A phenylalanine on a surface loop is the landmark of this site on a bacterial peptidase C39 domain-containing protein. The starting nanobody surrounded it with side chains from its framework and all three binding loops, or CDRs. Every structure and binding outcome here was computed, and none was measured in an experiment.

Target sequence: MLAGVPFHPQEDHQCGPASLATVLNYLGDPVTPEDIAGAIFRPGLRGTVSLDLALYPRGRGFSTRFFRGSPADVAAAVDAGTPLLVMIDYGFSGVHLFHYMVVTGYDGEGVRVNSGRQREQRISWARFLSDWSGADNWALLVERKPGRTPSQEKGQTPGQKQDQGSR

Starting nanobody: EVQLVESGGRLVRTGGSLRLSCAASGSISGLYTYGWFRQAPGKEREVVALIPSFVGLSWHADFVKGRFTISRDNAKNTVYLQMNSLKPEDTAVYYCAARDRETGEIYWGQGTQVTVSS

Predicted complex (target, then binder):
Amino acid sequence: MLAGVPFHPQEDHQCGPASLATVLNYLGDPVTPEDIAGAIFRPGLRGTVSLDLALYPRGRGFSTRFFRGSPADVAAAVDAGTPLLVMIDYGFSGVHLFHYMVVTGYDGEGVRVNSGRQREQRISWARFLSDWSGADNWALLVERKPGRTPSQEKGQTPGQKQDQGSR
Amino acid sequence: EVQLVESGGRLVRTGGSLRLSCAASGSISGLYTYGWFRQAPGKEREVVALIPSFVGLSWHADFVKGRFTISRDNAKNTVYLQMNSLKPEDTAVYYCAARDRETGEIYWGQGTQVTVSS
């Protein structure tokens, strides 16, 4: 379980920029969802594309890779101290309705995610894997490059929380 | 169990507007994507629009883009389809549907008839 993962509610924002901002903020970059959306939002598509989300952090001093993930990849990311950005499919009847969210924790029963207006929502493995498979298990891992730090000009409001004994 | 009840279908003239409603009741906490579908006589049922139960983008079929808008009122557990610039080819029975996140099961309403006269 990761502690201190920021939460960006997805009311009027694209879920992609909000999810990516959450990951970058956790890694020490105070970028906002609005900054990300302004850089990669495509007005003609009324959204962002997954490749743009994968490439945006590289211009800010991070390495990224996107891949077809597995439960082991979720565990590896969380155990290594980084949240995992995933795309799921909430569509049905042959129509896709893709949604981005951030995995912040896992256990034997499922995952915890920041999704939409829900912070650290629990989802069973069966449900998560079903929704994830509709998006070909798309995952984005963002890491700081070795020997480099994010910009020193970050804001002073990362969402660091006191340990509260929560799970 | 889950119940979806559509209302608002009626006869309208070409170019007119109509708003359909779908009230959801019962064990609805597991429902996460709602949709409107339609079936014209002699044709297969086709998807018109989808909306997630949380923040996210709705989806509309190309044949209704710019004319129809799906929306949701969470307080009333109701999904709407605003239909503008209606054409005779929009004549169909319109069905509300929702997908259960836990089981993958799709629940259907009984349908409401929309008829667009020339």
């Amino acid at each position: 379980m990761l502690a201190g993962v920021p939460f960006h509610p997805q009311e009027d924002h694209q879920c992609g920029p909000a999810s990516l901002a959450t990951v970058l903020n956790y890694l020490g970059d105070p970028v906002t969802p609005e900054d990300i959306a302004g850089a990669i939002f495509r007005p003609g598509l009324r959204g962002t594309v997954s490749l743009d989300l994968a490439l945006y952090p590289r211009g800010r001093g991070f390495s990224t890779r996107f891949f077809r993930g597995s439960p082991a990849d979720v565990a590896a990311a969380v155990d290594a101290g980084t949240p995992l950005l995933v795309m799921i499919d909430y569509g049905f009847s042959g129509v896709h309705l893709f949604h981005y969210m951030v995995v912040t924790g896992y256990d034997g029963e499922g995952v915890r995610v920041n999704s939409g207006r829900q912070r650290e929502q629990r989802i069973s493995w069966a449900r998560f894997l079903s929704d994830w498979s509709g998006a070909d298990n798309w995952a984005l891992l963002v890491e700081r490059k070795p020997g480099r730090t994010p910009s020193q000009e970050k804001g002073q409001t990362p969402g660091q929380k006191q340990d509260q004994g929560s799970r | 169990e889950v119940q979806l009840v559509e209302s608002g279908g009626r006869l309208v003239r070409t170019g007119g507007s109509l708003r359909l409603s779908c009230a959801a009741s019962g064990s609805i906490s597991g429902l996460y994507t709602y949709g409107w579908f339609r079936q014209a006589p002699g044709k297969e049922r086709e998807v018109v629009a989808l909306i997630p139960s949380f923040v996210g983008l709705s989806w509309h079929a190309d044949f209704v883009k710019g004319r129809f808008t799906i929306s949701r009122d969470n307080a009333k557990n109701t999904v709407y389809l605003q239909m503008n610039s209606l054409k005779p080819e929009d004549t169909a029975v319109y069905y509300c549907a929702a997908r259960d996140r836990e089981t993958g099961e799709i629940y259907w309403g009984q349908g409401t008839q929309v008829t667009v006269s020339s």

That landmark is target Phe92. Numbering runs sequentially along each chain and follows no antibody scheme. Each variant was built on the best design so far, called the baseline, and compared with it.

## Variant 1: Tyr32→Ala

The computed verdict on Tyr32→Ala was inconsequential. In CDR1, the tyrosine had rested against target Tyr90 and hydrogen-bonded to target Asp131. Alanine kept the first contact and lost the second, suggesting that the hydrogen bond added little. The baseline stayed.

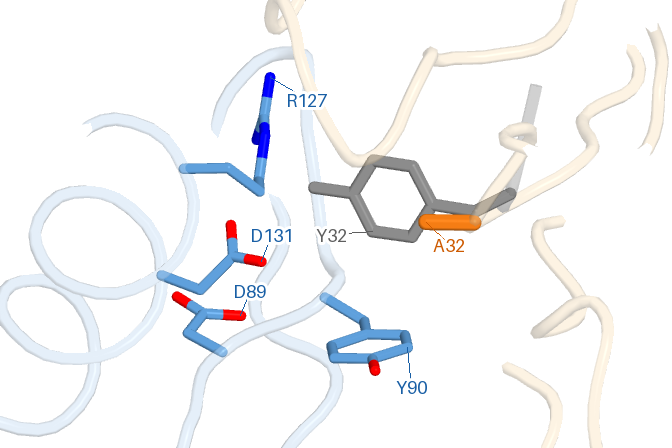
Tyr32→Ala near target Tyr90 and Asp131, with the old side chain gray, the new one orange and target residues blue. Each close-up shows one of several predicted models, with close polar atoms joined by dashes; the text goes by what most predictions agree on, which may be fewer bonds.

## Variant 2: Tyr32→Ala/Arg101→Ser

For Tyr32→Ala/Arg101→Ser, predicted affinity was higher than the baseline's. The CDR3 arginine had lain against target Tyr90 and Arg127 and formed a salt bridge with target Asp131. Serine hydrogen-bonded to target Arg127 and, through its backbone, to target Ser130, while binder Arg99 took over the salt bridge.

Since Tyr32→Ala alone had been neutral, the gain pointed to serine, perhaps because a small, uncharged side chain is an easier neighbor for the target's arginine. Both substitutions were carried forward.

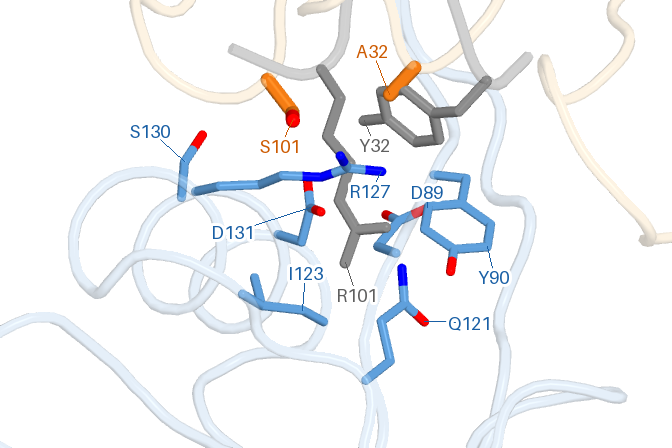
Tyr32→Ala/Arg101→Ser with target Tyr90, Arg127, Ser130 and Asp131.

## Variant 3: Thr33→Glu/Pro52→Lys

Carrying Thr33→Glu/Pro52→Lys, the nanobody was predicted to bind far more weakly. Thr33 in CDR1 had touched target Phe92 and hydrogen-bonded to the backbone of target Tyr90, while Pro52 in CDR2 sat against target Tyr90 and Leu97. The variant could not be placed reliably and was dropped. Two charges may have been too costly on this largely nonpolar patch.

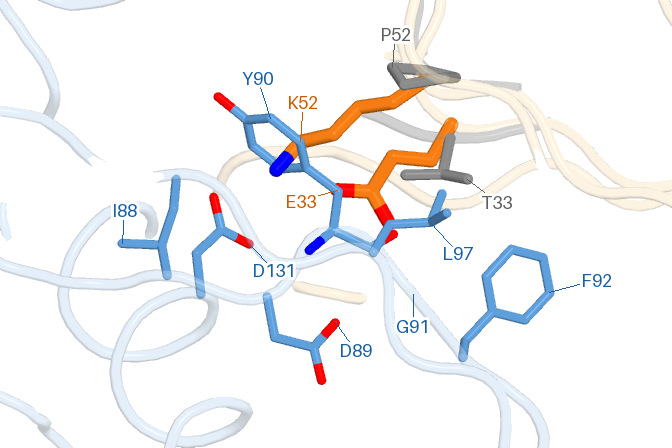
Thr33→Glu/Pro52→Lys laid onto the earlier pose, near target Tyr90, Phe92 and Leu97.

## Variant 4: Thr33→Ile/Phe54→Leu

Thr33→Ile/Phe54→Leu weakened modelled binding and was not kept. Isoleucine touched target Tyr90 and Phe92 but lacked the hydroxyl for threonine's hydrogen bond. CDR2 also shifted: binder residue 54 left target Tyr90 for Gln121 and Arg127, and binder Pro52 lost target Leu97. Either substitution could have been responsible.

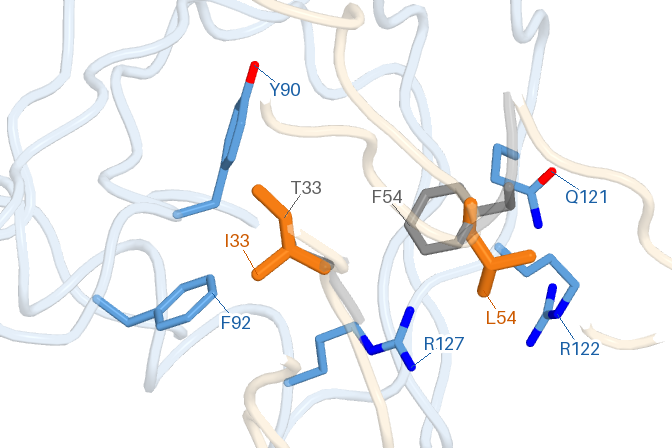
Thr33→Ile/Phe54→Leu near target Tyr90, Phe92, Gln121 and Arg127, with the old binder laid onto the new pose.

## Variant 5: Leu31→Ile/Ser53→Arg

With Leu31→Ile/Ser53→Arg applied, predicted binding was enhanced. Neither position, in CDR1 and CDR2 respectively, touched the target consistently before or after. Nearby, binder Thr33 gained packing against target Tyr90, and binder Val55 against target His99. The benefit may therefore have come indirectly, through loop shape. The pair joined the baseline.

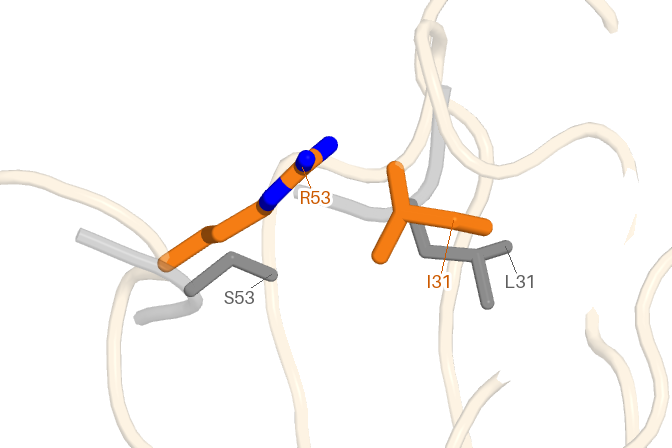
Leu31→Ile/Ser53→Arg, with no target residue close enough to draw.

## Variant 6: Ala32→Tyr/Leu57→Ile

Ala32→Tyr/Leu57→Ile was neutral for predicted binding. The restored tyrosine reached target Arg127 as well as Tyr90. In CDR2, residue 57 kept target His13 and exchanged target Asp12 for Leu97. The larger side chain at binder position 32 again brought no evident advantage, and the baseline was unchanged.

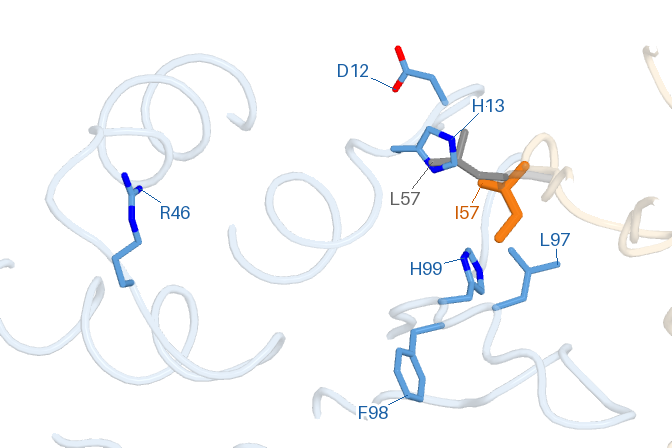
Leu57→Ile with target Asp12, His13 and Leu97.

## Variant 7: Leu57→Asn/Ser101→Arg

The computed verdict on Leu57→Asn/Ser101→Arg was strongly detrimental. Asparagine gave up leucine's contacts with target Asp12 and His13 for a hydrogen bond to the backbone of target Arg46. Arginine regained the salt bridge to target Asp131, but lost the bond to target Ser130 and pressed against target Arg127. The new polar contacts apparently did not cover the costs, and the pair was discarded.

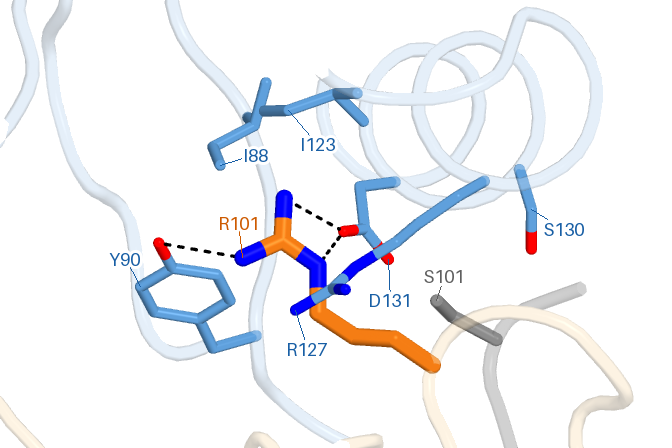
Ser101→Arg with target Arg127, Ser130 and Asp131.

## Variant 8: Arg99→Asn/Ser101→Gln

For Arg99→Asn/Ser101→Gln, expected affinity was lower than the baseline's. Within CDR3, asparagine still touched target Phe92, as arginine had. Glutamine leaned on target Tyr90 and lost serine's backbone bond to target Ser130. The two effects could not be separated, and neither substitution was kept.

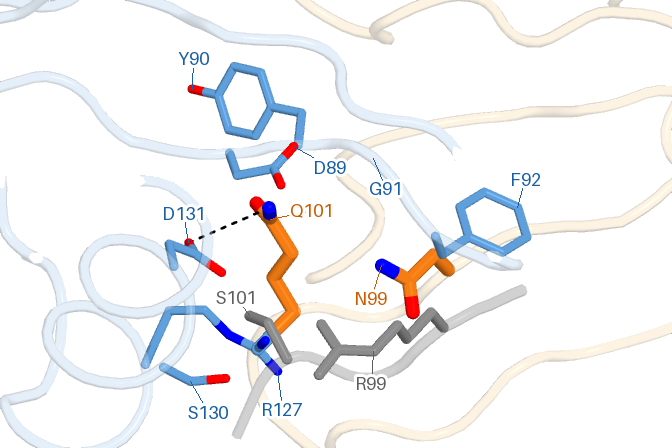
Arg99→Asn/Ser101→Gln with target Tyr90, Phe92 and Ser130.

## Variant 9: Thr33→Tyr/Gly56→Tyr

Carrying Thr33→Tyr/Gly56→Tyr, the nanobody was a far weaker binder in the prediction. Binder Thr33 had held target Tyr90 and Phe92, and the backbone of Gly56 in CDR2 had hydrogen-bonded to target Asp12. Two large rings may have crowded these spots, though no trustworthy arrangement emerged to show it. The baseline stood.

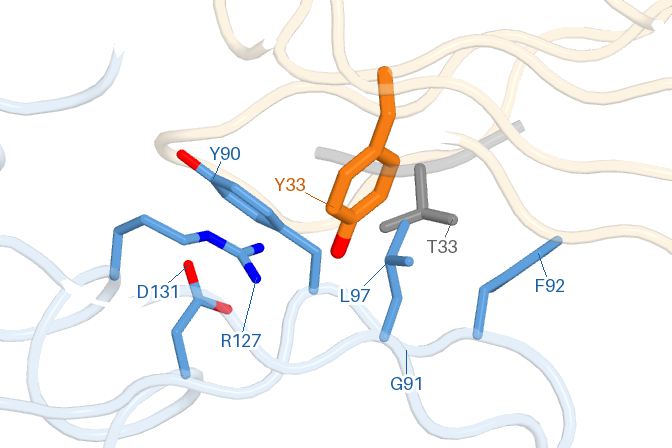
Thr33→Tyr with target Tyr90, Gly91 and Phe92.

## Variant 10: Leu50→Ile/Gly56→Ile

Leu50→Ile/Gly56→Ile left modelled binding about as it was. At CDR2 position 50, isoleucine retained target Phe92 and Val95 but lost Leu97. Binder Ile56 only grazed target Gln10 and Arg117, without glycine's bond to target Asp12. That bond thus seemed dispensable, at least with the central hydrophobic contacts preserved. The pair was not adopted.

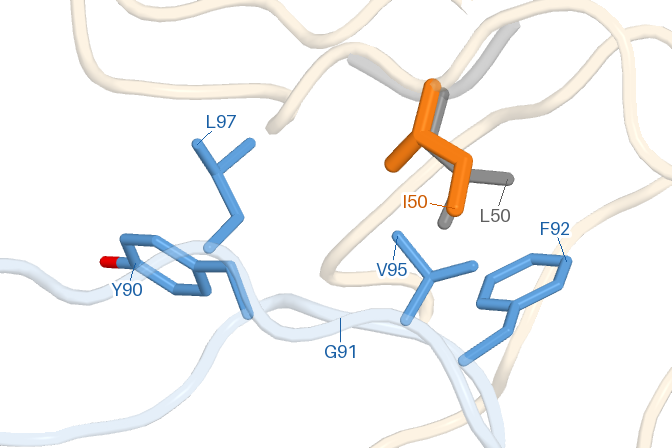
Leu50→Ile with target Phe92, Val95 and Leu97.

## Variant 11: Leu50→Asn/Val55→Arg

With Leu50→Asn/Val55→Arg applied, predicted binding was sharply reduced. Binder Leu50 had covered target Phe92, Val95 and Leu97, while binder Val55 fitted against target His99 and Gly116. An amide and a long charged chain were plausibly poor replacements for this nonpolar packing, although the variant's position on the target was too uncertain to tell. It was set aside.

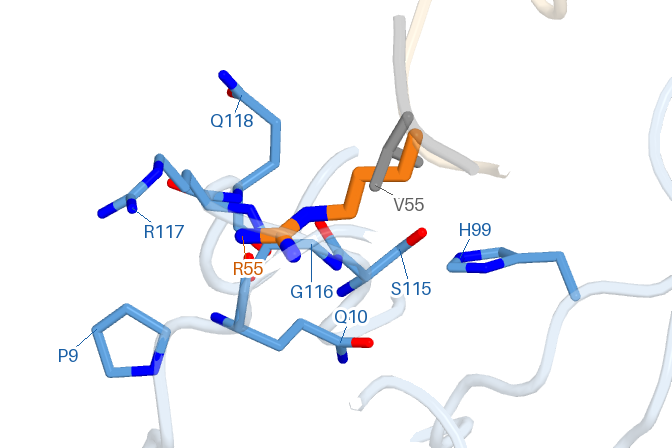
Val55→Arg laid onto the earlier pose, near target Gln10, His99 and Gly116.

## Variant 12: Ile51→Phe/Ser101→Arg

Ile51→Phe/Ser101→Arg was highly unfavorable for computed binding and was dropped. Ile51 in CDR2 had just brushed target Leu97, and phenylalanine made no lasting contact. Arginine kept the backbone bond to target Ser130, formed a salt bridge with target Asp131 and touched target Tyr90 and Arg127. Meanwhile, binder Ala32 and Thr33 lost packing against target Tyr90, as did binder Val47 against target Val95. Arginine's own contacts may have come at the expense of the wider fit.

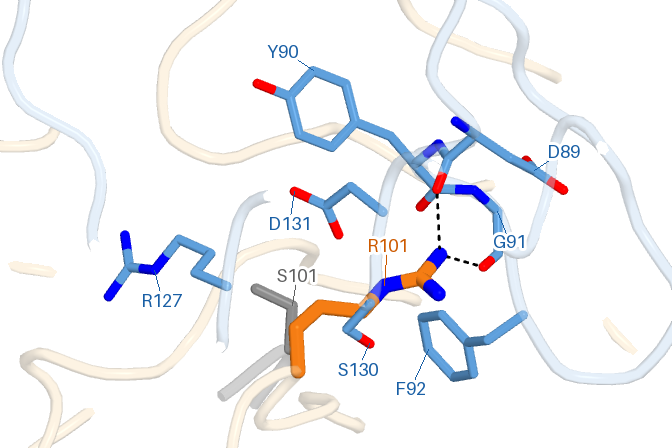
Ser101→Arg with target Tyr90, Arg127, Ser130 and Asp131.

## Variant 13: Val55→Thr/Ser101→Arg

The computed verdict on Val55→Thr/Ser101→Arg was severely detrimental. Threonine, close to valine in shape, preserved the contacts with target His99 and Gly116. Binder Arg101 bonded through its backbone to target Arg127, but both it and binder Arg99 brought positive charge close to that residue. Repulsion was a plausible cause, though not an isolated one, and the baseline remained.

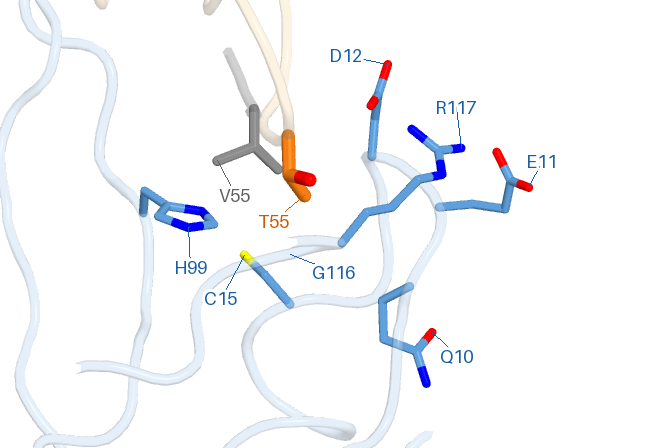
Val55→Thr with target His99 and Gly116.

## Variant 14: Ile51→Leu

For Ile51→Leu, predicted affinity was higher than the baseline's. Isoleucine had skimmed target Leu97, and leucine had no persistent target contact. Its CDR2 neighbors changed partners, however: Leu50 traded target Leu97 for Gly91, Val55 traded target Gly116 for Tyr90, and Leu57 gained target Leu97. Leucine may have helped by resettling the loop, and it was carried forward.

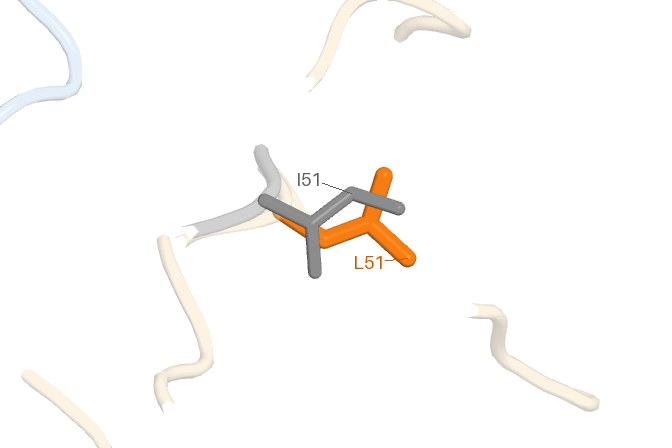
Ile51→Leu, with no target residue near enough to show.

## Variant 15: Thr33→Glu/Ser101→Trp

Carrying Thr33→Glu/Ser101→Trp, the nanobody was expected to bind much more weakly. A charge replaced the threonine that had bonded to target Tyr90 beside Phe92, and a bulky ring replaced the serine at target Ser130. No dependable complex emerged to distinguish their effects, and neither was retained.

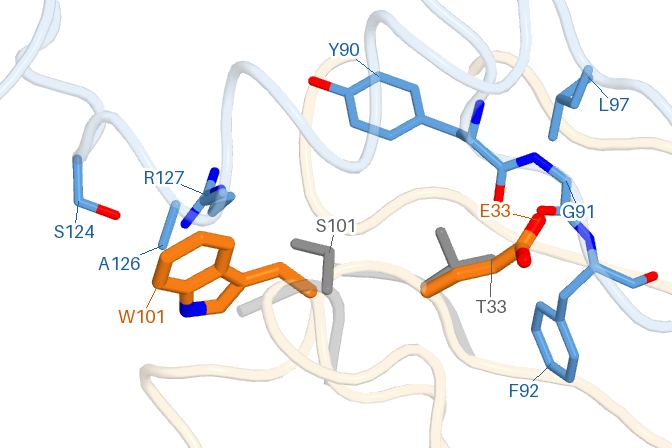
Thr33→Glu/Ser101→Trp laid onto the earlier pose, near target Tyr90, Phe92 and Arg127.

## What the target wants

Variant 14 was the best design overall. It combined Leu31→Ile/Tyr32→Ala/Ile51→Leu/Ser53→Arg/Arg101→Ser, had a confidently modelled interface and was predicted to bind far better than the start.

Final sequence: EVQLVESGGRLVRTGGSLRLSCAASGSISGIATYGWFRQAPGKEREVVALLPRFVGLSWHADFVKGRFTISRDNAKNTVYLQMNSLKPEDTAVYYCAARDSETGEIYWGQGTQVTVSS

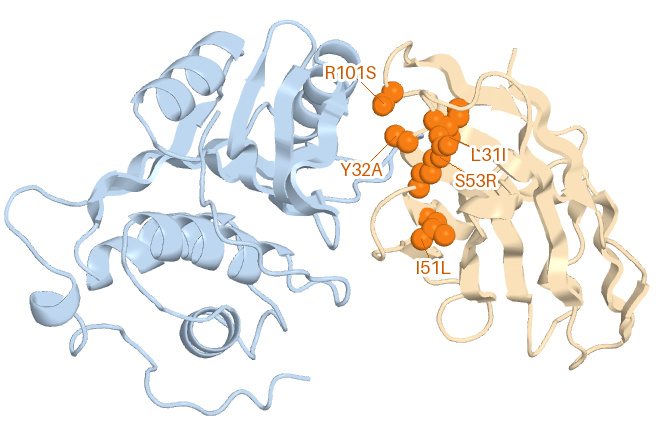
The whole final complex, with the target pale blue, the binder pale orange and side chains that differ from the start as orange spheres.

The predictions favored a largely hydrophobic cradle for the target loop from Tyr90 to Leu97. Binder Thr33, Phe37, Leu50, Ala97, Arg99 and Ile106 surrounded target Phe92. Binder Val47, Leu50 and Trp59 covered target Val95, while binder Pro52, Val55 and Leu57 met target Tyr90 or Leu97. At the neighboring helix, binder Ser101 bonded to target Ser130 and binder Glu102 lay against target Arg127.

On the binder, the favored choices were threonine at 33, whose hydroxyl can reach the target backbone, leucine or isoleucine at 50, and a small, uncharged serine at 101. Position 32 accepted alanine or tyrosine. Residues off the interface mattered too, with leucine preferred at 51, and Ile31 and Arg53 favored as a pair.

The predictions argued against replacing binder Thr33, putting charged or strongly polar groups at 50, 52 and 55, or enlarging residue 101, although most of that evidence came from paired substitutions. Arginine at 101 was consistently disfavored, even when it formed a salt bridge with target Asp131.